# Fitting a nanobody to arsenate reductase

A protein surface that mixes aromatic rings, charges and exposed backbone poses a chemical problem: a binder must cover the nonpolar patches without leaving polar groups stripped of water and unpaired. Here the surface belongs to arsenate reductase from Cytophaga, and the binder is a nanobody. All structures and binding effects described are computed rather than measured.

Target: MPNITLFGIKNCDTMQKAFHWLDSKHIAYTFHDFKKGNLTQEDVSFWLKDLTIEEVINKKGTTWKKLSEDEKNAVSNENAAIELILKNPSLVKRPLVQMGKKHVVGFNPEQWDILFS

Starting nanobody: DVQLVESGGGSVQAGGSLRLSCAASGKTDNINVMGWFRQAPGKEREGVAAGNAVIGSTYYADSVKGRFTVSLDNAENTVYLQMNSLKPEDTALYYCAATEYNTGGYLKPEFYQYWGQGTQVTVSS

This is the structural model for those sequences.
């Protein structure tokens, strides 16, 4: 198995740019599609061993903006953040890229040229 | 685990057409790449055509370009191979293959995890 996994939504413009970039570089990966509803607590817990909650959660999107103030305030607690992400995977910044124990959030071709070369 | 079942093989005269299908079942959630391979007696298995549903692209061996068309129905986990203008050289056992890996080696058998049992295609001159 390749040690690279992309998490996100297939039909997202930024995800498609990332997929084409990886394909053009002949970099093998697997894709975990949030739309298939198979994100687990173990997946998210593993991300948070490397990333902060702030790095994972997209606070600029409509899913975040629809949360209550109590929900928004509770995400400082890791267990609460995990529960919120599992209920609302669209809160996750995408792509979220897992490379073994290390993670990268967002598609940036200049950064990716350094990280994957 | 993933199971692949091919159908549509048979005998046809040169210049004819056949349509192969392959349905994937089981744990298919992460299957986005499917393809067709073939093996003639005494020859190594070779890639024929493949599709990558993640980026919507298709790949063909030079020997079949313009004659064969691969298509994926990702919702049905099914891959098809439309084979037109068939030649005796196309005679082979055709295998369906699938993988969770998205890579630039779509016609290389070593990148595929799951394989069907094959369906025979025979093209008589």

Numbering is sequential along each chain and follows no antibody scheme. Mutations are always in the binder, and each variant is compared with the template, the best design so far.

Initially, binder V54 and I55 in CDR2 rest on the target's helical F19. CDR3 lies along target A28, Y29 and T30, while CDR1 reaches target K36.

## 1. N102V

This CDR3 mutation is predicted to be damaging. Binder N102 packs against target Y29 and hydrogen-bonds to its backbone through both main chain and side chain. Valine cannot supply the side-chain bond, but the variant has no reliable pose, so the cause remains uncertain.

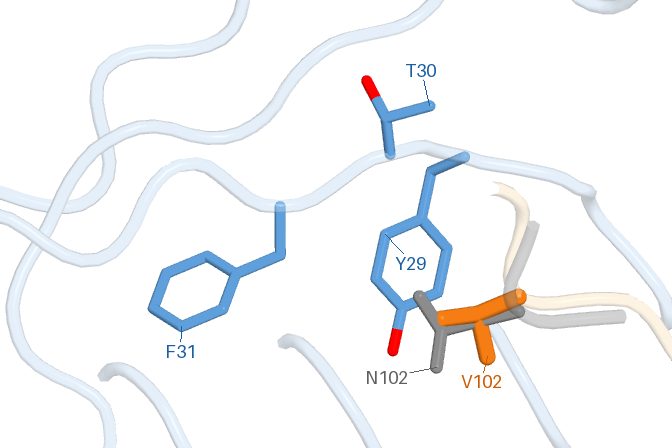
N102V beside target Y29, T30 and F31, with the old side chain gray, the new one orange and target residues blue. Each close-up shows one of several predicted models, with close polar atoms joined by dashes; the description keeps to bonds found in a majority of the models.

## 2. D29P, G56D, T103Q

Predicted affinity increases with these mutations, and the variant becomes the template. In CDR2, D56 forms a salt bridge with target K10, where glycine had no lasting contact. Q103 lies against target A28 as threonine did. P29 gives up a backbone hydrogen bond to target K36, but binder I31 gains one. The salt bridge is a plausible contributor, although this comparison cannot separate the mutations.

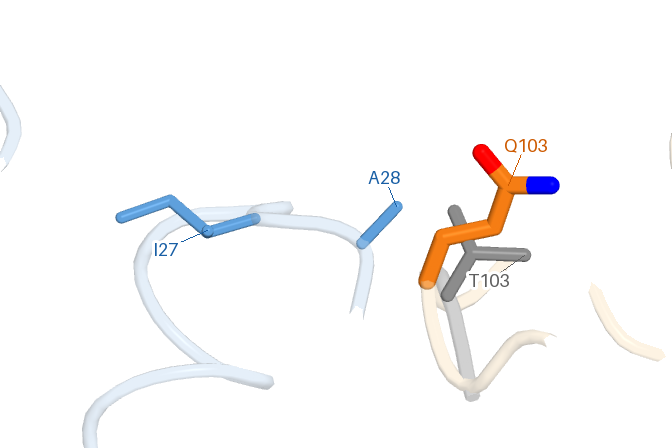
T103Q beside target I27 and A28.

## 3. V54L, I55N, Y106Q

This combination is predicted to be severely damaging and yields no dependable pose. In the template, V54 contacts target F19 and F31, I55 contacts F19 and H20, and Y106 only grazes D23. Reshaping one nonpolar side chain and making its neighbour polar may spoil the fit over these rings.

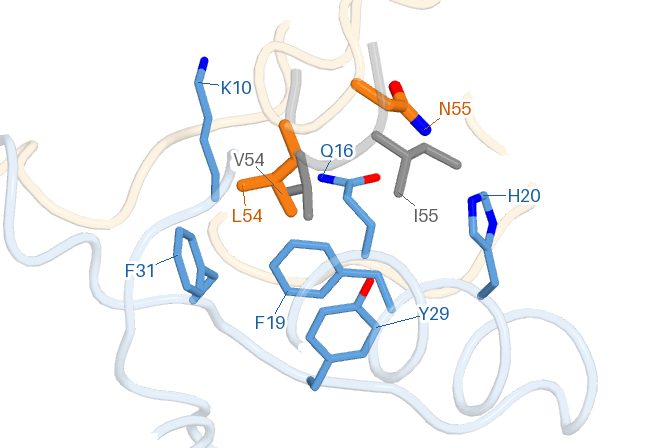
V54L and I55N near target Q16, F19, H20 and F31.

## 4. D56G

Restoring glycine decreases predicted affinity. The salt bridge to target K10 disappears and nothing replaces it. This single reversion supports the value of a carboxylate facing the lysine.

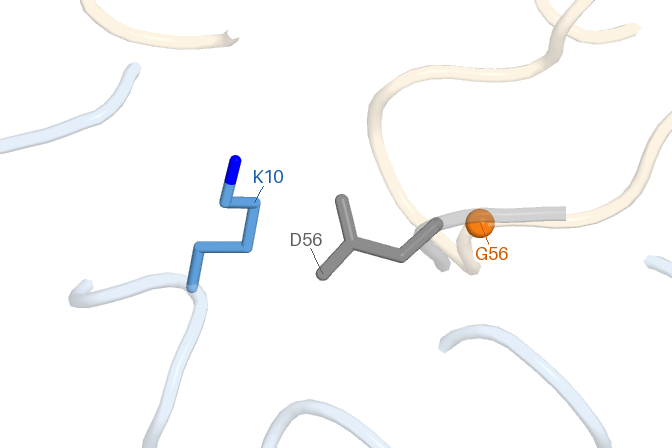
D56G beside target K10.

## 5. Q103K

Lysine here is predicted to be damaging. Both side chains pack against target A28, so the contacts do not explain the loss.

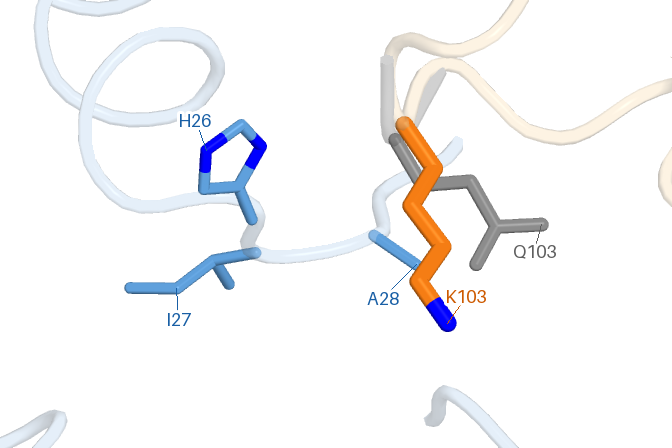
Q103K beside target H26, I27 and A28.

## 6. N102V

On the present template, N102V is predicted to be strongly advantageous, and it is carried forward. Valine retains the main-chain hydrogen bond and packing with target Y29, giving up the side-chain bond. Its β-branched shape may favor an extended backbone suited to this pairing. The same mutation was unfavorable in variant 1, so its effect evidently depends on the surrounding sequence.

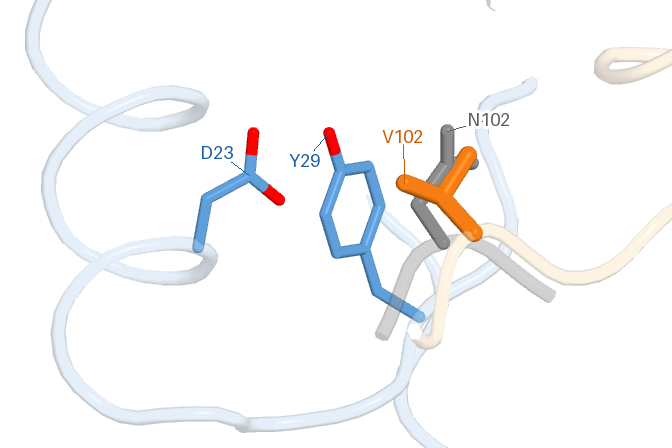
N102V beside target D23 and Y29.

## 7. I55Y, Y101L, V102S

Predicted affinity decreases sharply, and no convincing pose emerges. The mutations replace the binder's contacts with target F19 and H20 (I55), T30 (Y101) and Y29 (V102). Packing may suffer in both CDR2 and CDR3, but no single mutation can be blamed.

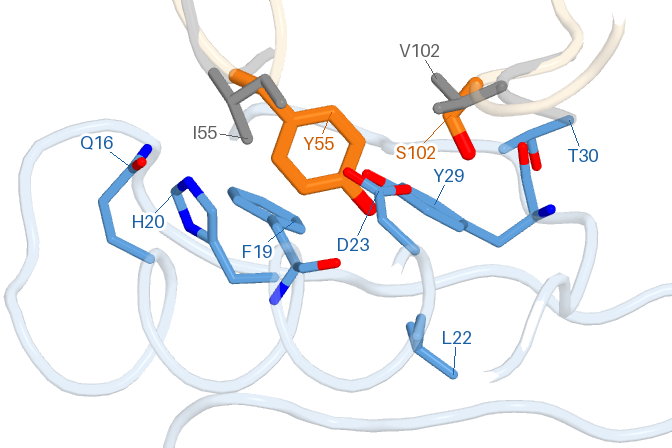
I55Y and V102S, laid onto the earlier pose, near target F19, H20 and Y29.

## 8. N32R, Y101H, V102I

These mutations are predicted to be very damaging, and the binding geometry becomes uncertain. Binder N32, in CDR1, normally hydrogen-bonds to the backbone of target F31. Arginine may be too long for that role, though the changes facing target T30 and Y29 could also contribute.

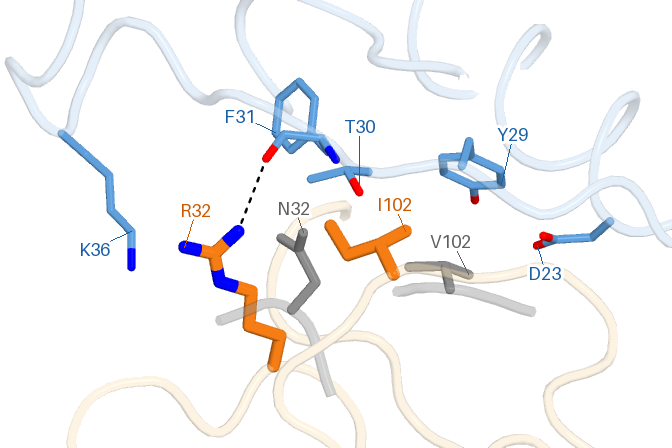
V102I and N32R near target Y29, T30, F31 and K36.

## 9. N32T, V54D, V102Y

A large decrease in predicted affinity follows, again without a trustworthy pose. Threonine shortens the side chain that reaches the target F31 backbone, and tyrosine adds bulk beside target Y29. Aspartate puts a charge where V54 meets target F19, Y29 and F31, which could carry a high desolvation cost.

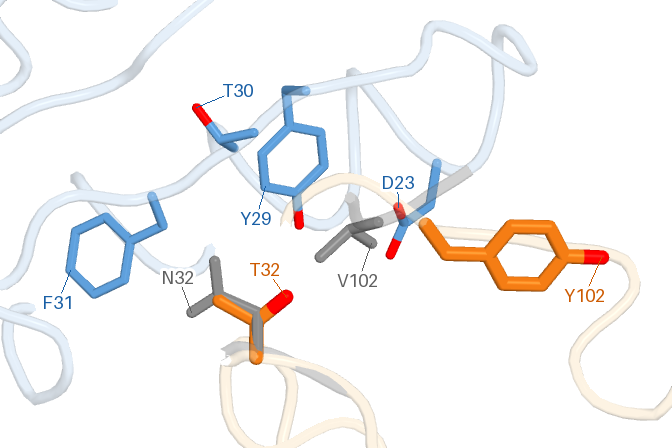
V102Y and N32T, laid onto the earlier pose, near target Y29, T30 and F31.

## 10. N32I

On its own, N32I is predicted to be severely damaging. Isoleucine packs against target T30 and F31 but cannot make asparagine's hydrogen bond to the F31 backbone. New contacts from binder I55 and Y106 to target D23 do not compensate. The strand backbone apparently needs a polar partner here.

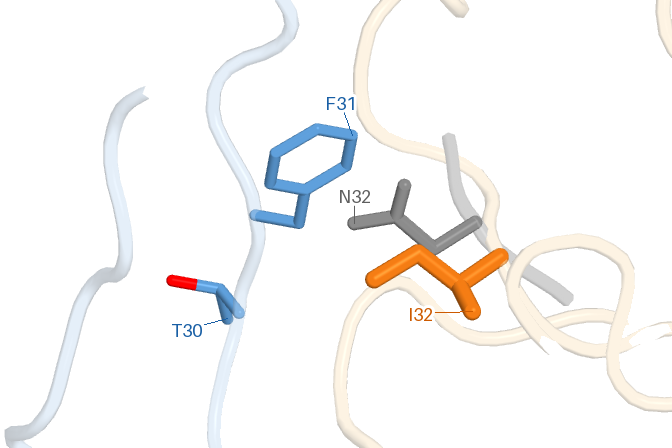
N32I beside target T30 and F31.

## 11. E100P

Proline is predicted to be tolerated, with essentially no change, and the template keeps E100. Either residue only brushes target Y29 and T30, consistent with a minor direct role for this CDR3 position.

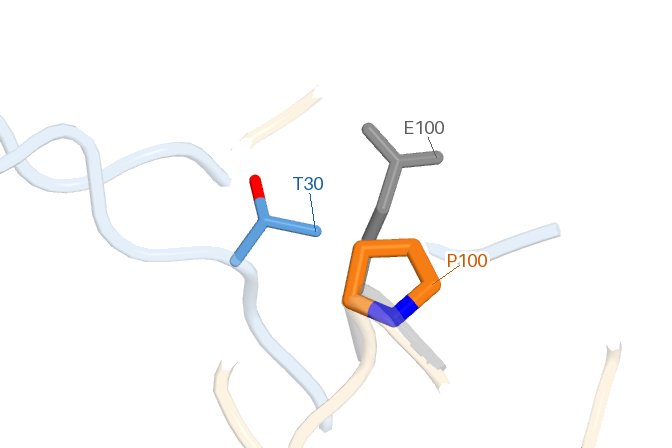
E100P beside target T30.

## 12. V102M

With methionine, predicted affinity decreases. M102 keeps the pairing with target Y29 and extends to T30 and F31. However, binder N32 loses its hydrogen bond to target F31, and V54 loses contact with target Y29. The longer side chain seems to crowd its neighbours.

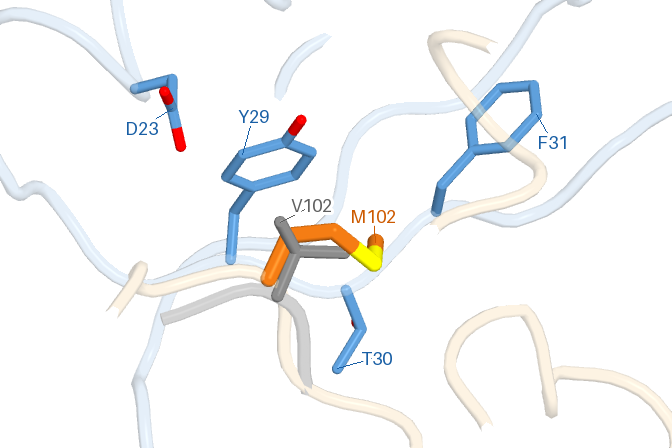
V102M beside target D23, Y29, T30 and F31.

## 13. I55V, E100Y, V102T

This set is predicted to be highly damaging, leaving no well-defined pose. Valine offers less surface to target F19 and H20, tyrosine adds bulk at the margin, and threonine introduces a hydroxyl beside target Y29. Their separate effects are unknown.

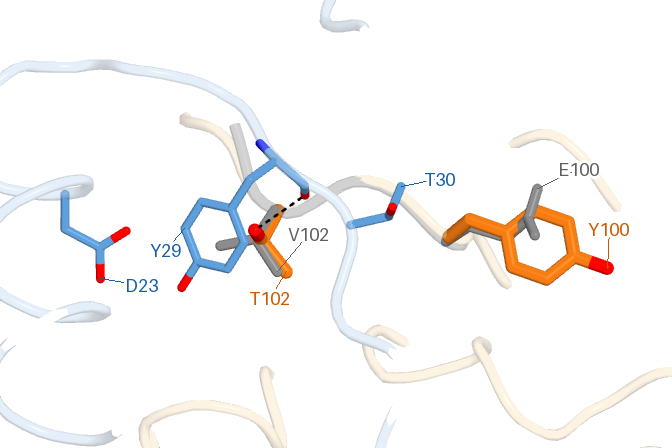
V102T and E100Y near target D23, Y29 and T30.

## 14. E100P, Y101W, K108A

Together these CDR3 mutations are predicted to be advantageous, and all enter the template. Where Y101 packed only against target T30, the broader tryptophan ring also covers N3, A28 and Y29. P100 remains peripheral, and position 108 has no persistent target contact before or after. Tryptophan is the likeliest source of the gain, but it is not tested alone.

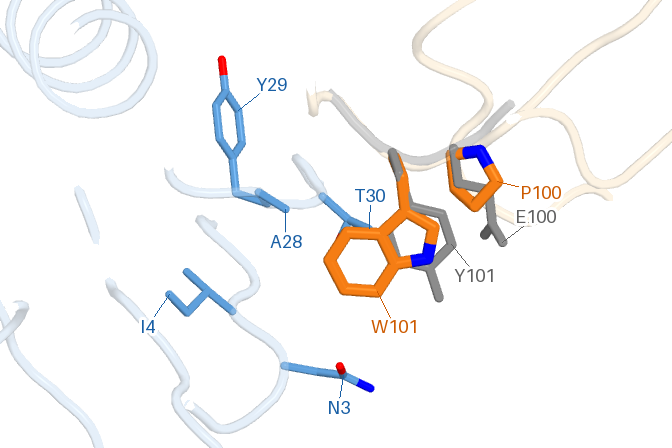
Y101W and E100P near target N3, A28, Y29 and T30.

## 15. N30Y, I55R, D56Y

Predicted affinity decreases for this variant. R55 keeps the packing on target F19 and H20, adding a salt bridge to D23 and a hydrogen bond to Q16. However, Y56 trades the target K10 salt bridge for a hydrogen bond to N11. In CDR1, Y30 keeps its bond to target H32 but loses that to N38, and binder N74 releases target K36. The new polar contacts apparently fail to repay these losses.

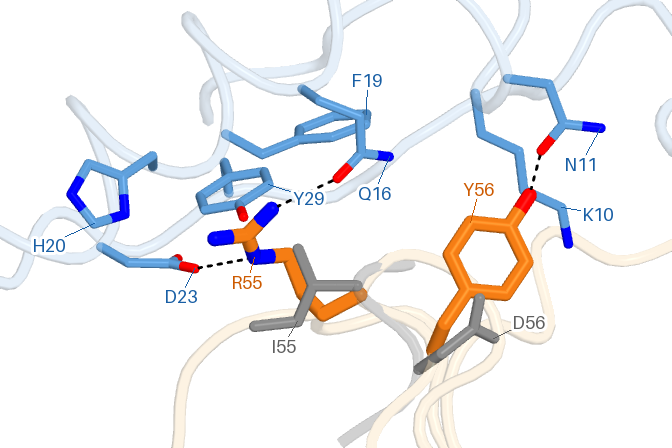
I55R and D56Y near target K10, N11, Q16, F19, H20 and D23.

## 16. N30D, D56E, P100L

The combination is predicted to be strongly damaging. D30 preserves the hydrogen bonds to target H32 and N38, E56 still pairs with target K10, and L100 stays marginal. Binder N32, although unchanged, loses its bond to the target F31 backbone. That loss echoes variants 10 and 12, but may explain only part of the drop.

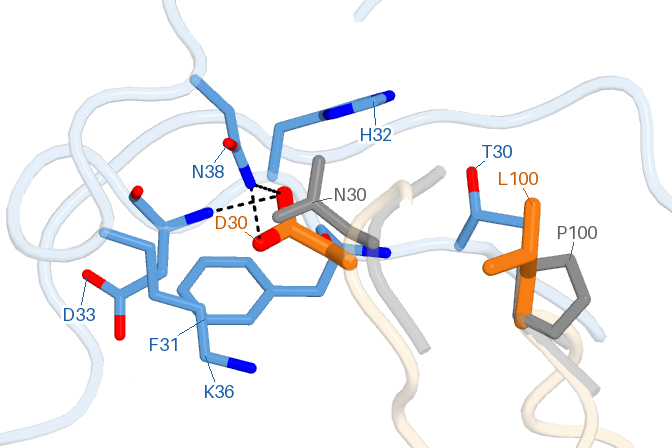
N30D and P100L near target T30, F31, H32 and N38.

## 17. N30S, I55H, W101Y

These substitutions decrease predicted affinity. S30 lacks the hydrogen bonds to target H32 and N38, and Y101 covers only target T30. H55 bonds to target D23 and Y29 but leaves H20, while binder V54 loses its backbone bond to target Q16. The losses are spread across all three loops.

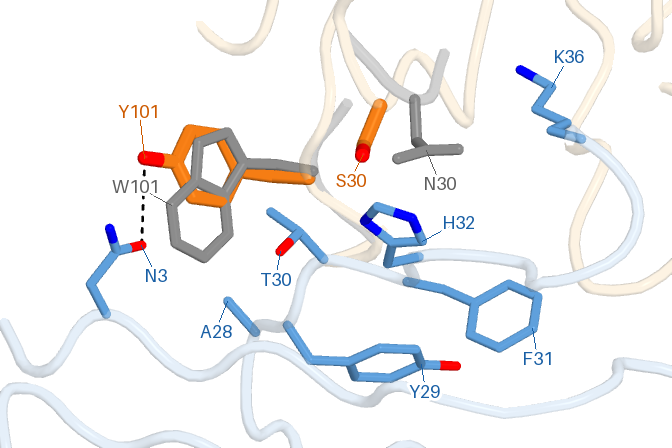
W101Y and N30S near target N3, A28, Y29, T30 and H32.

## The resulting design

Variant 14 is the best overall, with a confidently modelled interface and much higher predicted affinity than the start. It carries D29P, G56D, E100P, Y101W, N102V, T103Q and K108A.

Final nanobody: DVQLVESGGGSVQAGGSLRLSCAASGKTPNINVMGWFRQAPGKEREGVAAGNAVIDSTYYADSVKGRFTVSLDNAENTVYLQMNSLKPEDTALYYCAATPWVQGGYLAPEFYQYWGQGTQVTVSS

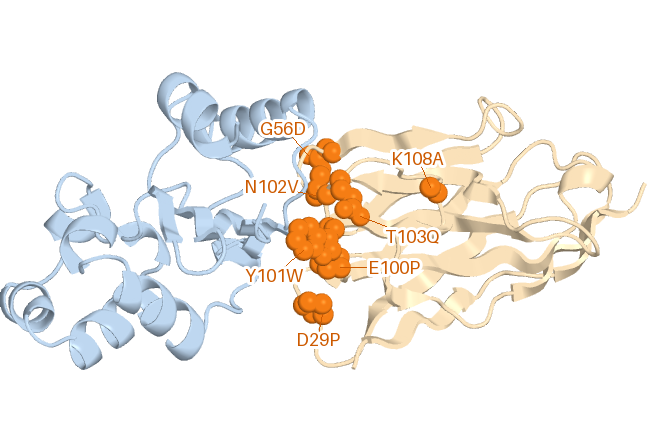
The final complex, with the target pale blue, the binder pale orange and side chains that differ from the start as orange spheres.

## What this target asks of a binder

The predictions favor pairing with the target's exposed backbone. Binder N32 supplies a short polar side chain to target F31, while compact, nonpolar V102 bonds through its main chain to target Y29, although valine's advantage depends on context. An aspartate at binder position 56 complements target K10, and glutamine is preferred to lysine at 103.

Other preferences rest on combined mutations and are less certain: aliphatic V54 and I55 over target F19, a broad aromatic W101 across target N3 and A28 to T30, and the N30 amide facing target H32 and N38. Framework N74 and N77 also hydrogen-bond to target K36 in the final model.

The predictions disfavor a nonpolar residue at binder position 32, a long side chain at 102 and removal of the charge at 56. Added contacts tend not to help when they displace the hydrogen bond to the target F31 backbone or the salt bridge to K10.